Side-chain changes in a minibinder against a Lactobacillus ECF sigma factor

The target was an ECF-subfamily RNA polymerase sigma factor from Lactobacillus. Its site was mostly helical, mixing hydrophobic side chains with many arginines and lysines. The structures were modeled, and every binding effect is a prediction rather than a measurement.

Target sequence: MRESEIIALFFARDEAALTSVQEDYGAYCSTIARNILADQEDVKECVNDTWLKAWETIPPNKPQSLLAYLGRITRNHAINMVRNQNRQKRAGNKYTVALDELGEAAAAADDNRELEGIGTSKLAEIINEFLEQLPKEKRIIFVRRYFYMDAVADIAASNGLTESSVKVSLMRMRRQLGRKLKEYRFI

Starting binder, a 63-residue design with three helices: MTEEDARDRLLIIDAFLAFGMITEEDAKDLFDEAIEETEDQEVKNSLIQEFAEFLEEYEKEQQ

Folding the sequences together gives this model.
Amino acid sequence: MRESEIIALFFARDEAALTSVQEDYGAYCSTIARNILADQEDVKECVNDTWLKAWETIPPNKPQSLLAYLGRITRNHAINMVRNQNRQKRAGNKYTVALDELGEAAAAADDNRELEGIGTSKLAEIINEFLEQLPKEKRIIFVRRYFYMDAVADIAASNGLTESSVKVSLMRMRRQLGRKLKEYRFI
Amino acid sequence: MTEEDARDRLLIIDAFLAFGMITEEDAKDLFDEAIEETEDQEVKNSLIQEFAEFLEEYEKEQQ
């Protein structure tokens, strides 16, 4: 089923939307969750929670890419599940996000939407251009922090960096993106 | 954290929310973290008002 039809089902509050996303995006979201969560029951819970979160947020959200939207919900929830587990145990983060896979999945979704350029906002172009201009190492740090909500300490440990170094890199990248956004008058 | 960095964070959060890359819940979480790291109370109050105004506009556009 086309994304626009599925989004219309969500807006119509038709529960067929949930069946459609499970059928069309279930394998994709399960793969994302498995890369983060070790327990298969946690993976199933995460994916089911992804459908419920989408149901609760569409409407009023109208994602430009349903693939990217569902993937982000799954990643964020899986990461939060790991963080809750680690917070209780006070252990180093053992569940490192596979940044290359996630970053490539988000980019592939955008690349696979040739007609999406008609519906793609100028803001989307600015953000994608910014990410593409970053060296891969910097892009990974930024994506983990802002798309996956990873803690700075976990990003630093995974990349062999200090927390201070990661914080400075993030600050500089935020300044770069901020200048681009201000140039296009995104308030 | 400096005022400039806090404002860059808010601008980025707003952009990511508007682009649909993060949920409203994620945007609020990122914003709360930025506020926690901001020391100047006057800056905090300004950022809180600006984020609330953005969320109101964002929610209108989702209809």

Step 1 combined D14M and M21Y, and the predicted call was better than the start. On binder helix 1, Met14 reached target Ile187, where aspartate had made no lasting contact. In the following loop, Tyr21 kept methionine's contacts with target Ile127 and Phe147 and added Leu102, but lost a backbone hydrogen bond to Arg72. The pose shifted. Extra hydrophobic packing from either mutation may have helped, and this variant became the current lead.

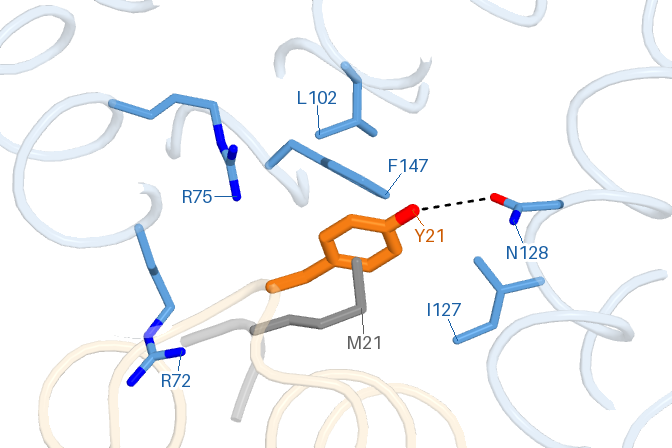
M21Y near target Leu102, Ile127 and Phe147, with the old side chain gray, the new one orange and target residues blue. Here and below, any dashes link polar atoms that lie close in one sampled model; the description keeps to bonds found in a majority of the models.

When E4R and L11I were applied in step 2, binding was predicted to weaken. Binder Arg4 replaced a salt bridge to target Arg175 with a like charge beside Arg175 and Arg179. Binder Ile11 lost leucine's contact with target Gly178, and binder Asp8 lost its bridge to Arg175. Repulsion or poorer packing could have been responsible, and neither mutation was kept.

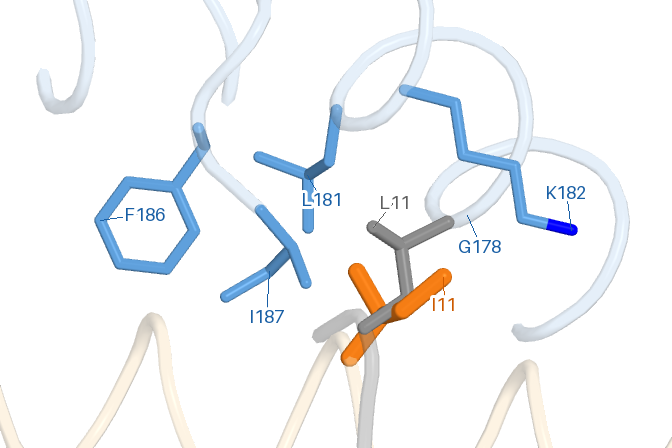
L11I beside target Gly178, Leu181, Lys182 and Ile187.

In step 3, the A15V variant was modeled to bind about as tightly as the current lead. Alanine had nestled against target Leu123, Leu181 and Phe186, while valine, in a shifted pose, met only Leu123. The added bulk brought no evident benefit, so alanine stayed.

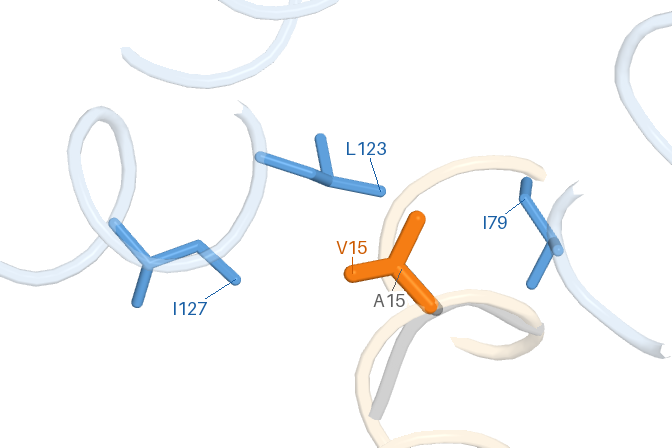
A15V near target Ile79, Leu123 and Ile127, with the old binder laid onto the new pose.

R9E, in step 4, produced far tighter predicted binding. Arginine on binder helix 1 had held a positive charge beside target Arg174. Glutamate still lay against Arg174 and also packed against and hydrogen-bonded to target Tyr146, while binder Ala18 gained contact with target Phe186. Relief of repulsion and the new hydrogen bond probably explained the gain, and the mutation was carried forward.

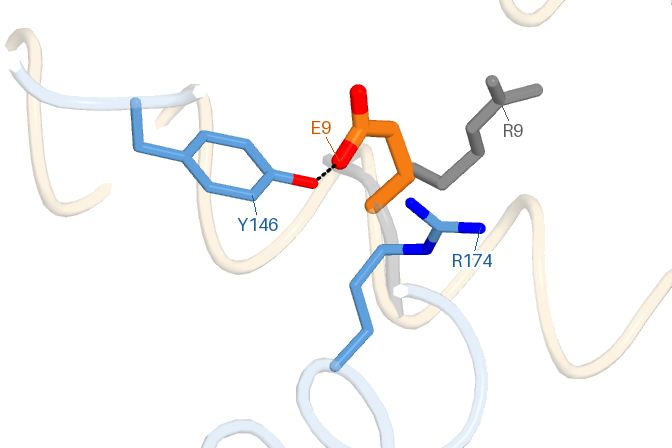
R9E beside target Tyr146 and Arg174.

For I12V with L30M in step 5, the predicted call was far worse. The shorter Val12 kept target Arg174 and Leu177 but no longer reached Tyr146. On binder helix 2, Met30 exchanged target Met149 for Arg174. The binder moved and its helix 1 salt bridges rearranged. Thinner hydrophobic packing was a plausible cause, though the mutations were not separated, and both were dropped.

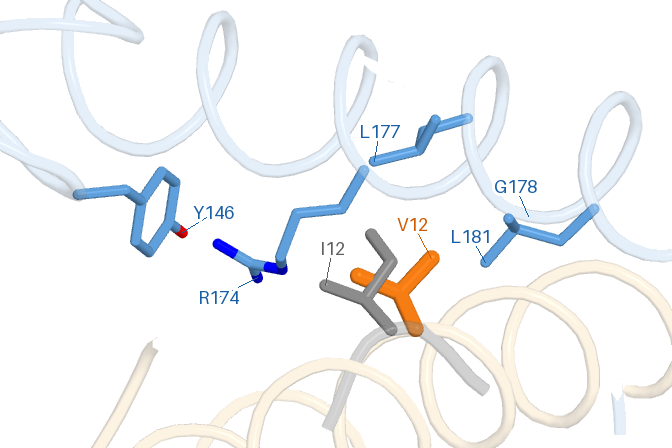
I12V among target Tyr146, Arg174 and Leu177.

With I12F and E37K applied in step 6, binding was expected to weaken. Binder Phe12 added target Phe142 to isoleucine's contacts, while residue 37 went from grazing target Lys167 to grazing Met171. In the altered pose, binder Glu4 lost its bridge to target Arg175, and binder Asp5 switched from Arg174 to Arg175. The ring may have displaced the helix, or lysine may have suited the basic surface poorly. The current lead stood.

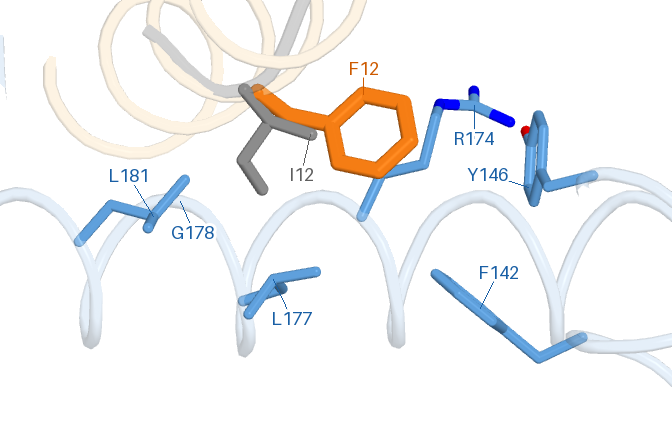
I12F near target Phe142, Tyr146, Arg174 and Leu177, with the old binder laid onto the new pose.

The step 7 variant, carrying E4R and E9D, was predicted to bind far less tightly and was set aside. Binder Glu4 had paired with target Arg175, and binder Glu9 had hydrogen-bonded to target Tyr146. The variant could not be placed reliably, so repulsion at position 4 and insufficient reach at position 9 remained conjectures.

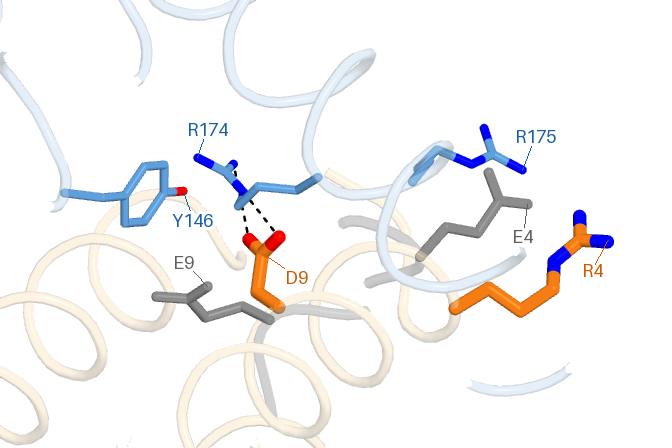
E9D and E4R with target Tyr146, Arg174 and Arg175.

D8L and Q62M, in step 8, produced far looser computed binding. Binder Leu8 lay against target Arg174 and Arg175 but could not form aspartate's salt bridges to Arg175 and Lys182. On binder helix 3, the formerly peripheral residue 62 now met target Arg72. The pose changed, and binder Leu11 and Ala15 lost some packing. The missing charge pairs probably contributed, and neither mutation was retained.

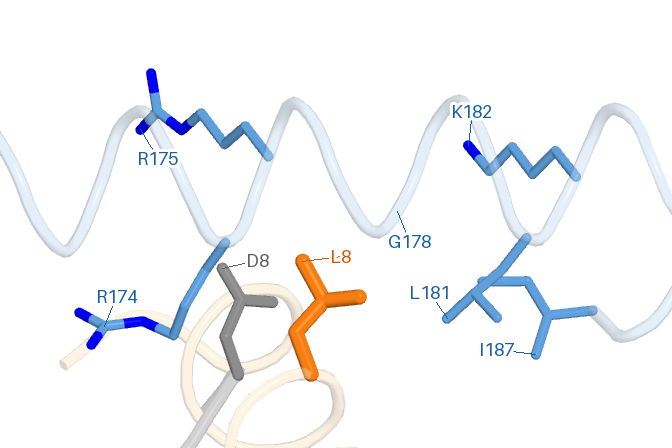
D8L beside target Arg174, Arg175 and Lys182.

Step 9 paired F16K with T23E, and the predicted call was far worse. Binder Phe16 had sat among target Ile127, Phe142, Tyr146, Phe147 and Leu177, and Thr23 in the binder's loop had touched target Tyr69. No dependable pose emerged. Placing a charge in that hydrophobic pocket was the likelier problem, though it was not tested alone, and both mutations were discarded.

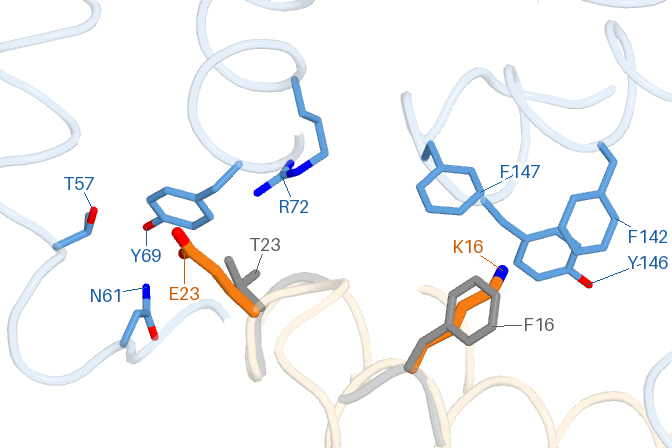
F16K and T23E laid onto the earlier design's pose, near target Tyr69, Phe142, Tyr146 and Phe147.

When E37I was applied in step 10, binding was predicted to weaken. Glutamate on binder helix 2 had only brushed target Lys167, and isoleucine made no persistent contact. The contacts did not explain the loss, and glutamate stayed.

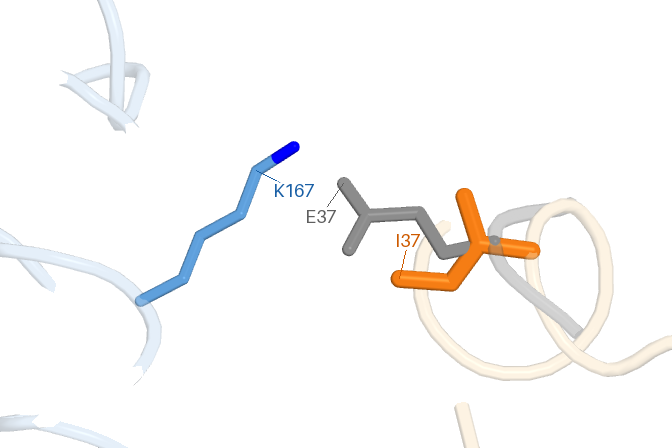
E37I near target Lys167.

In step 11, the variant with F19L and Q62E was modeled to bind more tightly than the current lead. Binder Leu19 kept target Leu123 and added Ala124. Binder Glu62 formed a salt bridge with target Arg83, whereas glutamine had only skimmed target Pro60 and Lys62. The pose shifted, separating binder Leu11, Phe16 and Asp26 from target Gly178, Leu177 and Arg72, respectively. The new contacts apparently outweighed those losses, and both mutations were carried forward.

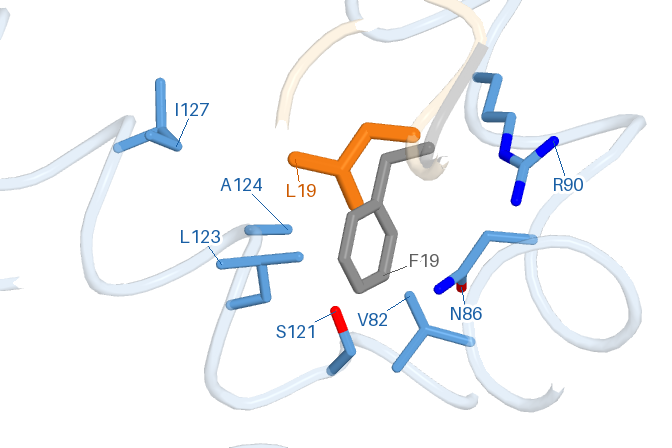
F19L near target Leu123, Ala124 and Ile127, with the old binder laid onto the new pose.

D8L and L11F, in step 12, gave looser predicted binding. Binder Leu8 again gave up the bridge to target Lys182. Binder Phe11 left Lys182 for target Arg75, Ile79, Leu123, Leu181 and Ile187, while binder Leu30 lost target Tyr146. The ring's broader packing seemingly did not compensate, and the current lead was unchanged.

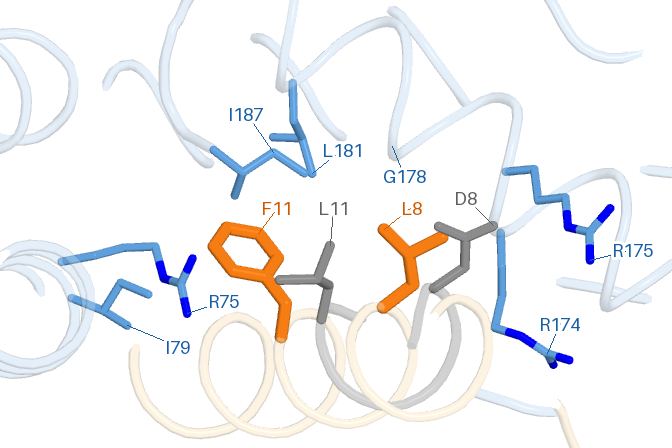
L11F and D8L among target Arg75, Ile79, Arg174, Arg175 and Leu181.

For L11F with I12L in step 13, the predicted call was far worse. Binder Phe11 again left target Lys182 and reached Arg75 and Ile79, among others, while binder Leu12 traded target Arg174 for Phe142. Salt bridges appeared elsewhere, so the contacts offered no clear explanation, although side-chain shape may have mattered. Neither mutation was kept.

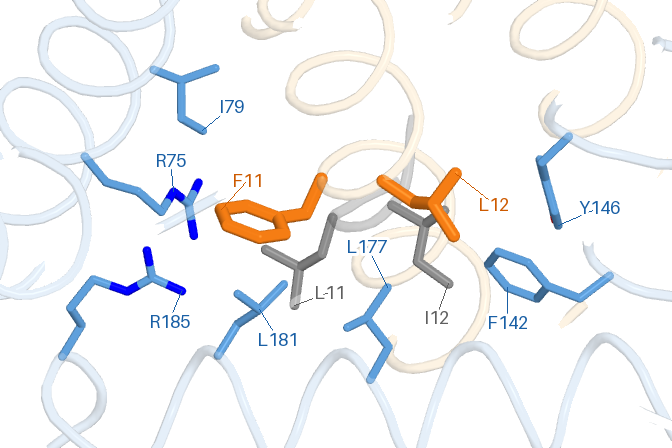
L11F and I12L among target Arg75, Ile79, Phe142, Tyr146 and Leu177.

With E53Q and E57T applied in step 14, binding was expected to stay about the same. The pose moved, and these positions on binder helix 3 lost a salt bridge to target Arg72 and a hydrogen bond to target His77, respectively. Those contacts apparently added little, and the current lead remained.

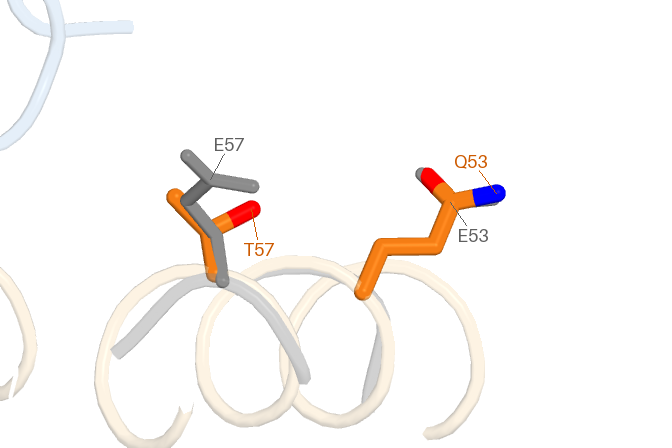
E57T and E53Q, with the old binder laid onto the new pose and no target residue close enough to draw.

The step 15 variant, with D5V and E9V, was computed to bind far less tightly and was dropped. Binder Asp5 had touched target Met171 and paired with Arg174, and binder Glu9 had hydrogen-bonded to target Tyr146. Valine could supply neither polar interaction, a likely cause, although there was no trustworthy pose to inspect.

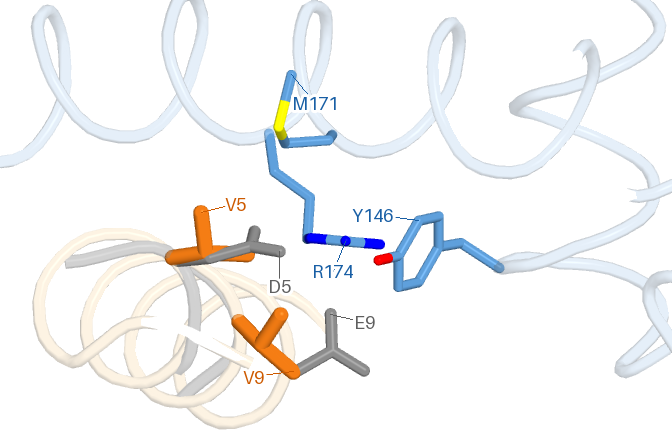
D5V and E9V laid onto the earlier design's pose, near target Tyr146, Met171 and Arg174.

The best design overall came from step 11. It carried R9E, D14M, F19L, M21Y and Q62E, and its predicted binding ranked far above that of the start.

Final sequence: MTEEDARDELLIIMAFLALGYITEEDAKDLFDEAIEETEDQEVKNSLIQEFAEFLEEYEKEEQ

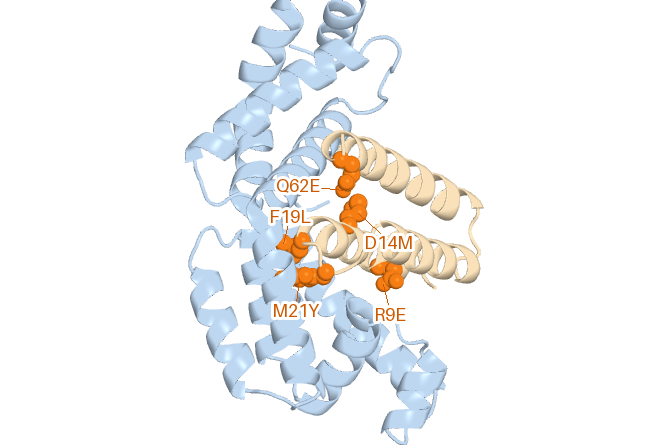
The whole final complex, with the target pale blue, the binder pale orange and side chains that differ from the start as orange spheres.

The predictions favored a binder whose first helix combined acidic and hydrophobic side chains. Binder Asp5, Asp8 and Glu9 faced target Arg174, Lys182 and Tyr146, with the clearest evidence for glutamate over arginine at position 9. Binder Ile12 and Phe16 covered the hydrophobic patch around target Tyr146, supported by binder Leu11, Leu19, Tyr21 and Leu30, and alanine sufficed at position 15. An acid at binder position 62 could reach target Arg83, while those at 53 and 57 appeared dispensable.

The predictions disfavored positive charge near target Arg174 and Arg175, hydrophobic replacements for the binder's acids at 5, 8, 9 and 37, lysine at 16, and reshaped side chains at 11 and 12. Most of these preferences came from paired mutations, so they were less certain for any single position.